# Mutating a minibinder against the nitrite reductase small subunit

The target is the small subunit of a bacterial NADH-dependent nitrite reductase.

Target sequence: MAINKATFQKVCEITDIIPGTGVCALFNGEQVAIFRPTDALNVLAISNHDPFACANVLSRGLICQHQDELWVASPLKKQRFNLTTGVCLEDESFNVKAYKARVDNGAVELSL

Starting binder, 79 residues: GSKYSVVGEGGKYYVFLKNVSDKKLEKIKEFLKEHFTEYDFKNKIIIFMGPRPKGMKKSGEFNPDADFVESIVRHVLEQ

Folding the sequences together gives this model.
């Protein structure tokens, strides 16, 4: 899916995200979970909303690897969401929105 | 009636629990211990303190830690 790079907006610094964890930012009125999987300067972003729990909790979930892809397991319901595509592993009718995310000169930026 | 209420004051958030069994209270404590080291638990009131959460731009704006604590409470109380 192509996203216009002119729409990237800074939401935090990469140093705000402890490697192996996620944080939540408010981006265009939406709660976005932003994950830093390793010490590298890269991030992945999905909606913070867990559709099974009806709660904004995914940024606090456990990052895990499955079939060479990265997922987050909900802290409340344990379903796993793909950090790149937003697809729910256990039930694809409950996918979440994935956001384009990048690190540019220490800034974490999101795009629609 | 509401099973809980939330009050923000002085940079702290207080969650007042009503009609909470000891079993549910311990479950809430278990969730909090998994995710926070900066909470205080007194007389069935969850008090958490700490620096302003990341991503918060102005006083009184979105607080993801407060939202997460409230989500834990709601989840447990609805069991």

The site on the target combines strand residues (Cys24, Ala25, Leu26 and Gln31) with loop residues (Ala53 to Val57, Arg60, and Pro75 to Lys77). Each variant makes one mutation in the current lead, the best binder so far, and is compared with it. Structures and outcomes alike come from computation, not from an assay.

## 1. Asp67His

Asp67, in the binder's third helix, hydrogen-bonds to target Gln31. Would you expect Asp67His to loosen the binder's hold?

Result: Yes, the predicted hold loosens. The variant cannot be placed reliably on the target, perhaps because a bulkier ring cannot reproduce aspartate's hydrogen bond.

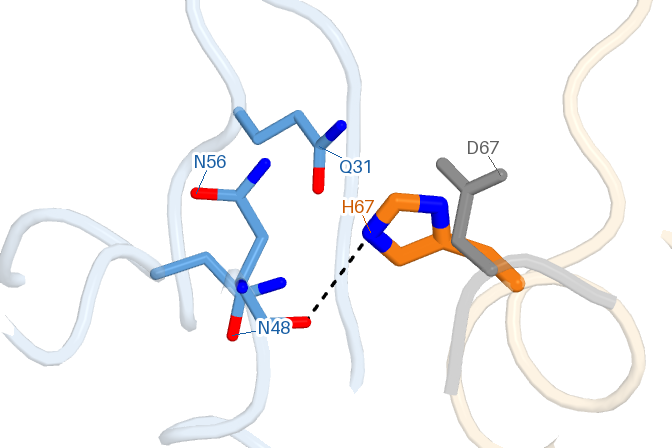
Asp67His, with the old side chain in gray, the new one in orange, and target Gln31, Asn48 and Asn56 in blue. Throughout, dashed lines are the polar contacts of just the one model drawn; only those that persist from model to model count as bonds in the text.

## 2. Phe68Glu

Binder Phe68, also in helix 3, rests against target Val57, Arg60 and Pro75. What would you expect from Phe68Glu?

Result: Expect weaker binding, with no dependable pose in the model. Although glutamate could in principle pair with Arg60, this patch probably needs a broad nonpolar face.

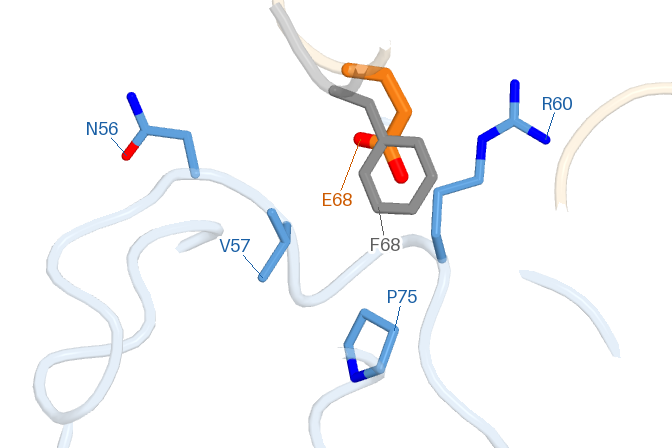
Phe68Glu, laid onto the earlier design's pose, with target Asn56, Val57, Arg60 and Pro75.

## 3. Lys54Phe

Lys54, in a binder loop, grazes target Asp16. Does Lys54Phe do anything to binding at all?

Result: Not really; it is predicted to be neutral and is not kept. The ring brushes target Asp16, Val23 and Cys24, and binder His35 now meets target Pro75, but these contacts seem to add little.

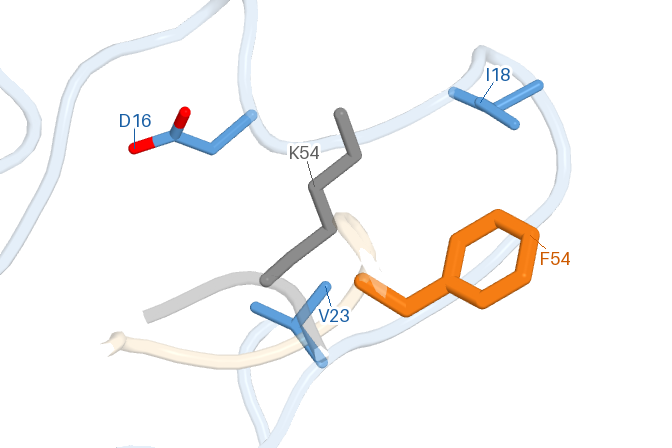
Lys54Phe, with the old binder laid onto the new pose, beside target Asp16, Ile18 and Val23.

## 4. Asp67Asn

Asp67Asn removes the charge from the binder's hydrogen-bond partner for target Gln31 while keeping its size. How does this affect affinity?

Result: Predicted affinity decreases, and the binder's placement is uncertain. Since histidine also loses here, the carboxylate itself may matter more than a general ability to form hydrogen bonds.

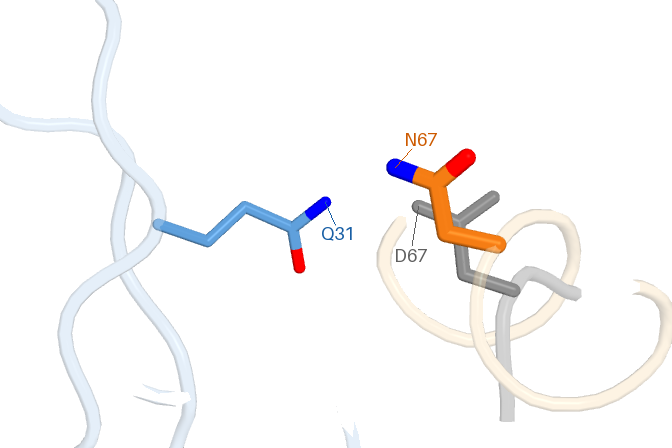
Asp67Asn beside target Gln31.

## 5. Pro64Trp

Binder Pro64, in helix 3, lightly touches target Cys24. Does Pro64Trp make this a weaker binder?

Result: Yes, a weaker binder is predicted, with no settled pose. Tryptophan may be too large for the space, or the helix may need proline's rigid backbone.

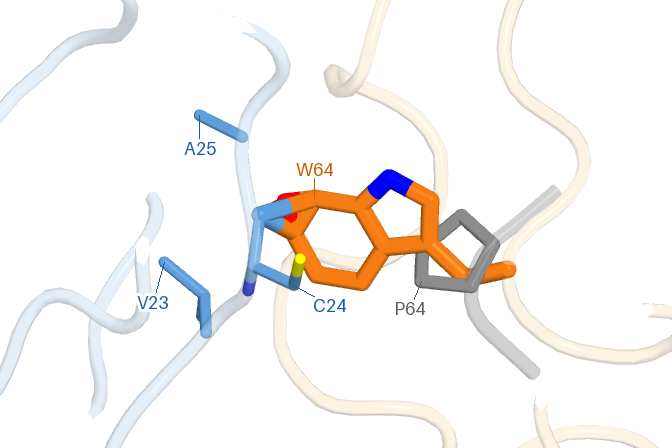
Pro64Trp beside target Val23, Cys24 and Ala25.

## 6. Phe62Asp

Phe62, in a binder loop, lies against target Cys24, Leu26 and Gln31. Would swapping the current lead for Phe62Asp be an improvement?

Result: No, it is a predicted setback. No trustworthy complex emerges, likely because a small charged side chain cannot cover this largely nonpolar strand surface.

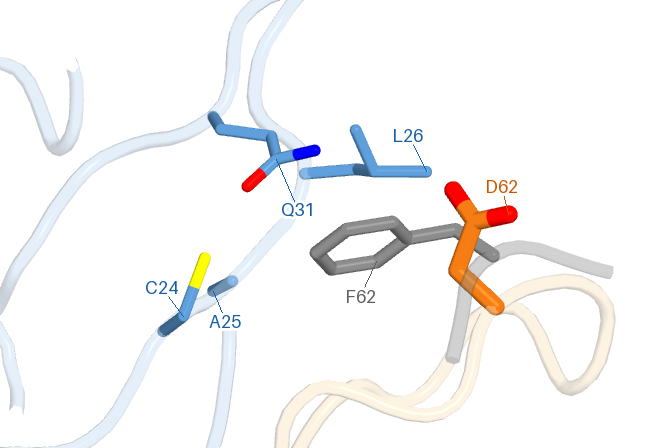
Phe62Asp with target Cys24, Ala25, Leu26 and Gln31.

## 7. Met49Asn

Met49, in the binder's third strand, has no lasting contact with the target. Would you expect Met49Asn to loosen the hold?

Result: No, the modelled hold is about the same. Asparagine also stays clear of the target, which probably explains the tolerance. The starting design remains the current lead.

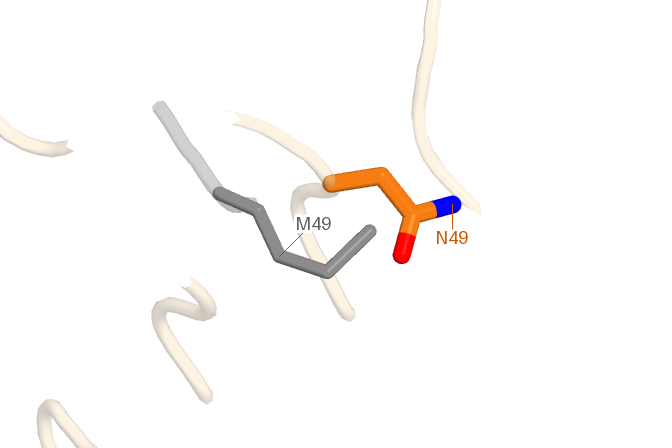
Met49Asn, with no target residue near enough to be drawn.

## 8. Ser71His

Binder Ser71, in helix 3, skims target Ala55, Asn56 and Val57. What would you expect from Ser71His?

Result: Expect weaker binding. The model cannot seat this variant with confidence, which suggests too little room for a ring against this target loop.

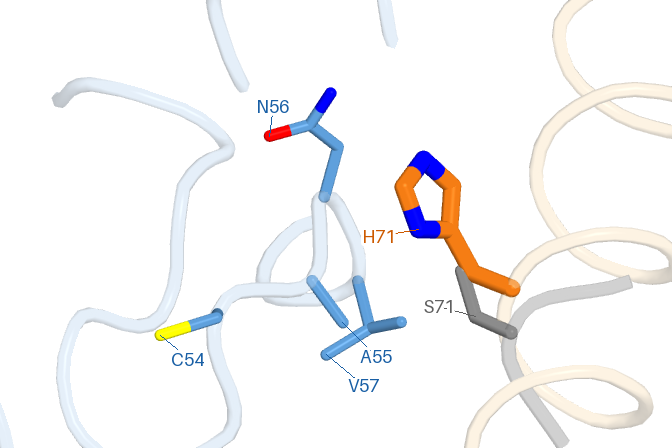
Ser71His with target Cys54, Ala55, Asn56 and Val57.

## 9. Arg74Lys

Binder Arg74, in helix 3, makes no consistent target contact in the current lead. Does Arg74Lys do anything to binding?

Result: Not really; the prediction is neutral, and arginine stays. Lysine finds no steady partner either, so exchanging one positive side chain for another apparently matters little in this design.

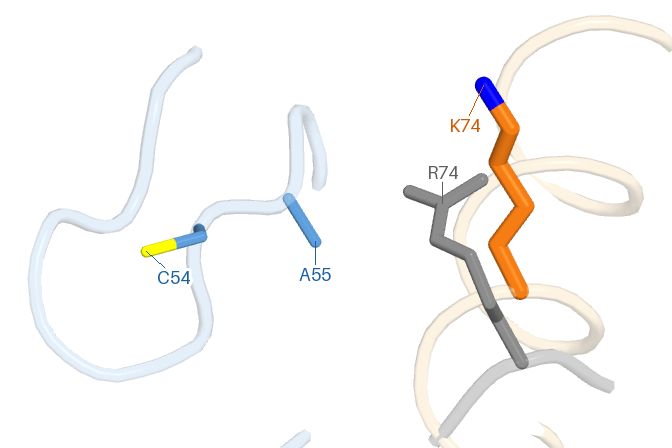
Arg74Lys near target Cys54 and Ala55.

## 10. Ile72Val

Binder Ile72, in helix 3, has no stable contact with the target. What does Ile72Val do to affinity?

Result: Predicted affinity increases, and this variant becomes the current lead. Valine just reaches target Leu76, while binder His75 loses its packing against target Lys77. These contacts do not readily explain the gain, though a smaller side chain may let the helix settle better.

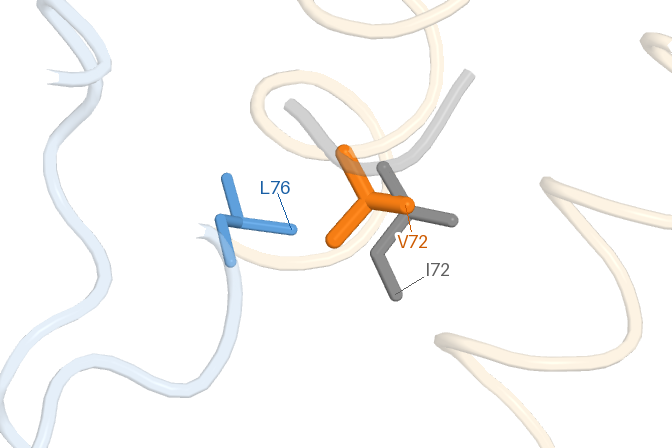
Ile72Val beside target Leu76.

## 11. Lys18Glu

Lys18, in the binder's second strand, does not engage the target. Does reversing its charge with Lys18Glu make a weaker binder?

Result: Not weaker; it is predicted to be far stronger, and Glu18 joins Val72 in the current lead. Glutamate makes no steady target contact itself. However, binder Arg74 now hydrogen-bonds to the backbone of target Ala53 and Cys54, and binder Phe68 regains the packing on target Pro75 seen at the start. The effect seems indirect, perhaps through altered charge balance or a small shift in pose.

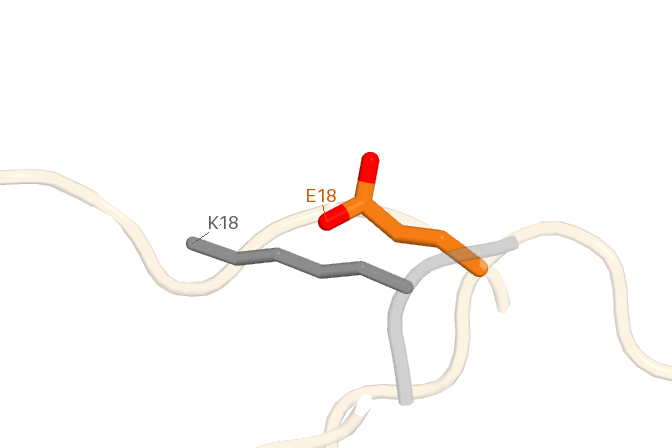
Lys18Glu, with no target residue close enough to show.

## 12. Phe62Arg

Binder Phe62 now covers target Cys24, Ala25, Leu26 and Gln31. Would Phe62Arg improve on the current lead?

Result: No, it is a large predicted setback, with no reliable pose. Both a negative and a positive replacement lose here, which points to a need for nonpolar packing.

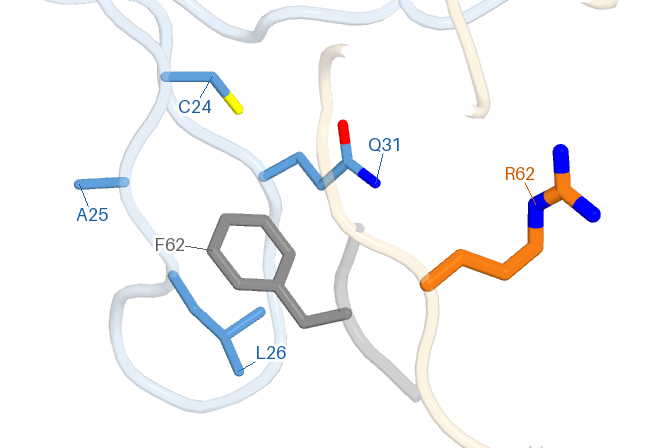
Phe62Arg, laid onto the earlier design's pose, with target Cys24, Ala25, Leu26 and Gln31.

## 13. Arg74Ile

Binder Arg74 hydrogen-bonds to the backbone of target Ala53 and Cys54. Would you expect Arg74Ile to loosen the hold?

Result: Yes, the predicted hold loosens greatly. Isoleucine makes no lasting target contact, and binder His75 loses a hydrogen bond to the backbone of target Leu76. The likely cause is that isoleucine's side chain cannot donate hydrogen bonds. The harmless change to lysine, by contrast, keeps both charge and donor, and was made before arginine's bonds appeared.

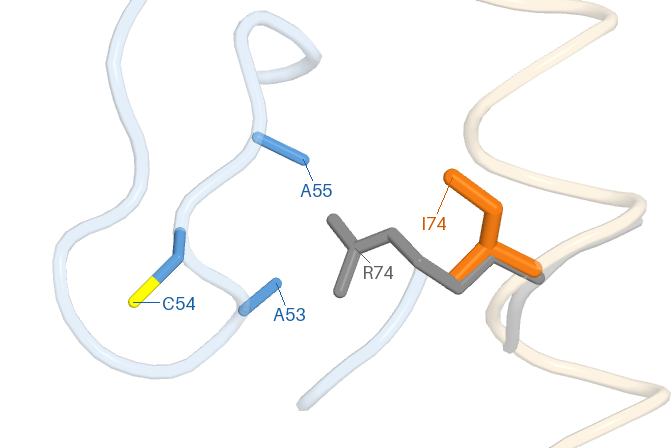
Arg74Ile with target Ala53, Cys54 and Ala55.

## 14. Val72Leu

Binder Val72 is in light contact with target Leu76. What would you expect from Val72Leu?

Result: Expect weaker binding. Leucine still grazes Leu76, but binder His75 loses its hydrogen bond to that residue's backbone. With isoleucine and leucine both ranking below valine, extra bulk here may nudge the helix out of position.

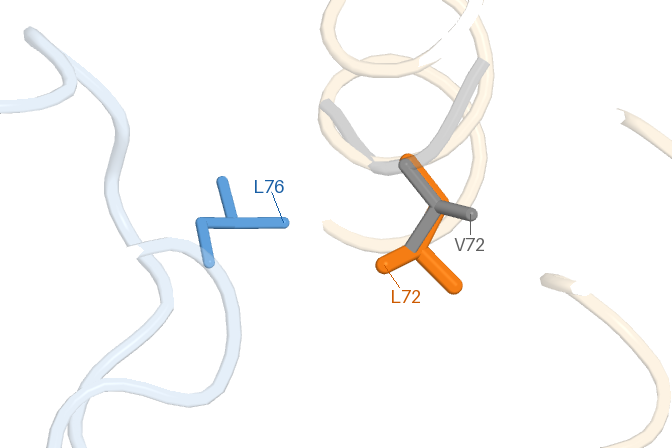
Val72Leu beside target Leu76.

## 15. Phe68Leu

Binder Phe68 presses against target Val57, Arg60 and Pro75. Does Phe68Leu, which stays nonpolar, do anything to binding?

Result: Yes, it sharply weakens predicted binding and leaves the pose unresolved. Being hydrophobic is apparently not enough; the ring's size and flatness probably let it span this patch.

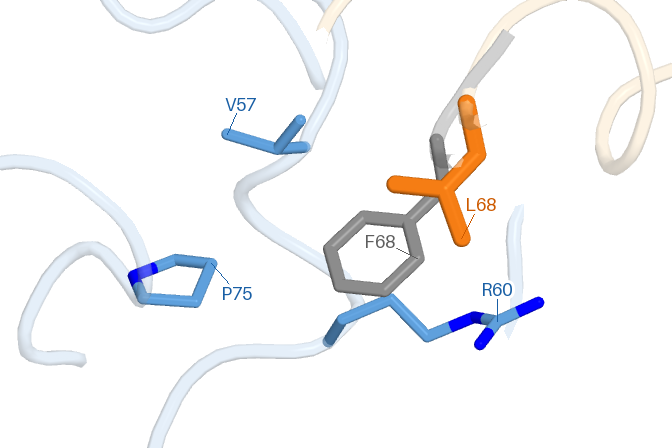
Phe68Leu with target Val57, Arg60 and Pro75.

## 16. His35Lys

His35, in the binder's first helix, lies against target Arg60 and shares hydrogen bonds with it that involve each residue's backbone. How does His35Lys affect affinity?

Result: Computed affinity falls steeply, and no convincing pose is found. Lysine may lose the ring's fit while also bringing a positive charge close to the target's arginine.

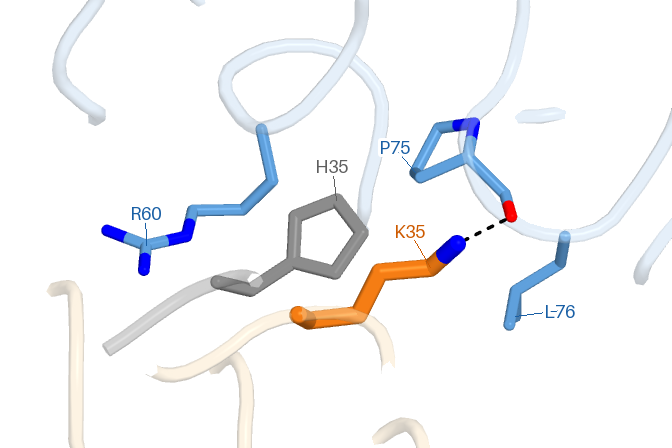
His35Lys with target Arg60, Pro75 and Leu76.

## 17. Pro64Val

In the current lead, binder Pro64 sits against target Cys24. Does Pro64Val make this a weaker binder?

Result: Yes, a much weaker one in the prediction, with no clear placement. Since modestly sized valine loses as well as tryptophan, proline's particular shape or backbone restraint is a likelier explanation than crowding alone.

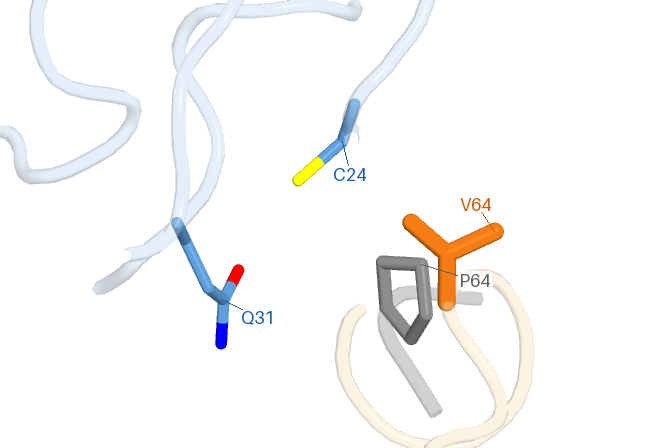
Pro64Val with target Cys24 and Gln31.

## 18. Ser71Ala

Binder Ser71 now brushes target Ala55, Asn56, Val57 and Leu76. Would swapping the current lead for Ser71Ala be an improvement?

Result: Yes, an improvement is predicted, and the mutation is carried forward. Alanine keeps light contact with Ala55, Val57 and Leu76, but no longer with Asn56. A small, helix-favoring side chain plausibly suits these nonpolar neighbors better than serine's hydroxyl or histidine's ring.

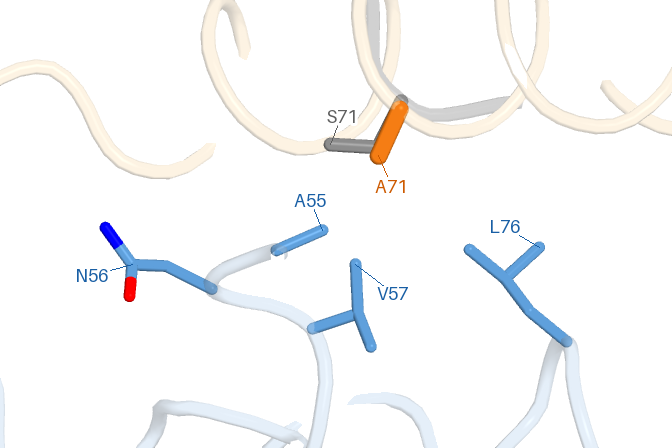
Ser71Ala with target Ala55, Asn56, Val57 and Leu76.

## 19. Phe68Asp

Binder Phe68 still rests on target Val57, Arg60 and Pro75. Would you expect Phe68Asp to loosen the hold?

Result: Yes, the modelled hold is far looser, and the binder has no well-defined pose. As with glutamate, a negative charge near Arg60 seems no substitute for aromatic packing.

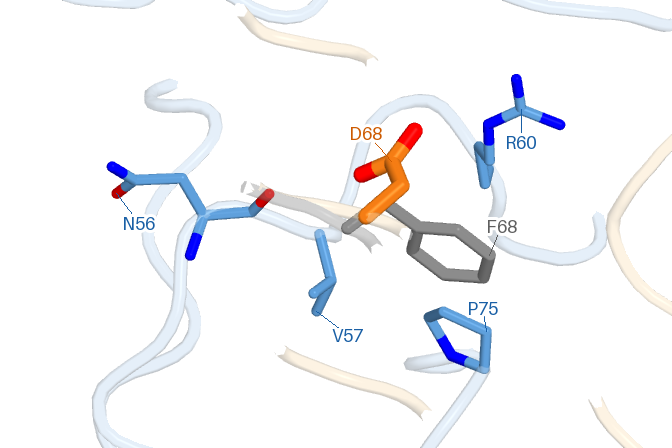
Phe68Asp, laid onto the earlier design's pose, with target Asn56, Val57, Arg60 and Pro75.

## What does this target want from a binder?

The best design overall carries Lys18Glu, Ser71Ala and Ile72Val. It ranks far above the start, and its interface is predicted with confidence.

Final sequence: GSKYSVVGEGGKYYVFLENVSDKKLEKIKEFLKEHFTEYDFKNKIIIFMGPRPKGMKKSGEFNPDADFVEAVVRHVLEQ

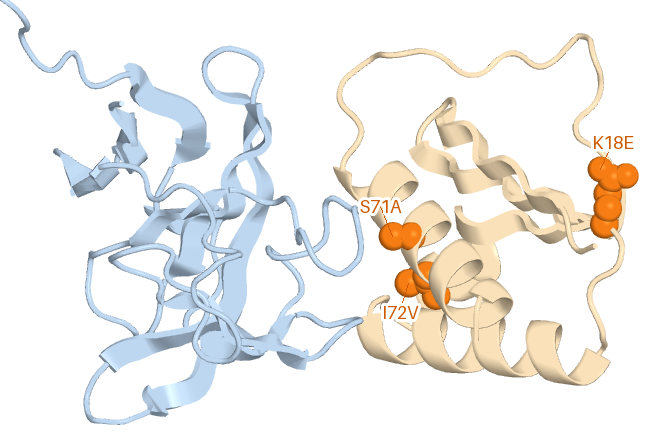
The whole final complex, with the target in pale blue, the binder in pale orange, and the side chains that differ from the start as orange spheres.

The predictions favor two aromatic anchors on the binder: Phe62 on the target's strands, and Phe68 against target Val57, Arg60 and Pro75. Charged replacements fare poorly at both, and even leucine falls well short at 68. Between them, the predictions prefer proline at 64, against target Cys24, and aspartate at 67, bonded to target Gln31.

Target Arg60 also meets binder His35, where lysine is strongly disfavored, as well as binder Phe36 and Asp65, the latter through a salt bridge. Binder Phe31 and His75 lie against target Leu76, with His75 also bonding to its backbone and touching target Lys77. No variant changes binder positions 31, 36, 65 or 75, so their roles rest on modelled contacts alone.

Further along helix 3, the predictions favor small nonpolar side chains, alanine at 71 and valine at 72, and penalize added bulk. They also favor arginine over isoleucine at 74, where it donates hydrogen bonds to the target's backbone. Those bonds appear once binder position 18 is glutamate, so a residue outside the interface deserves attention too.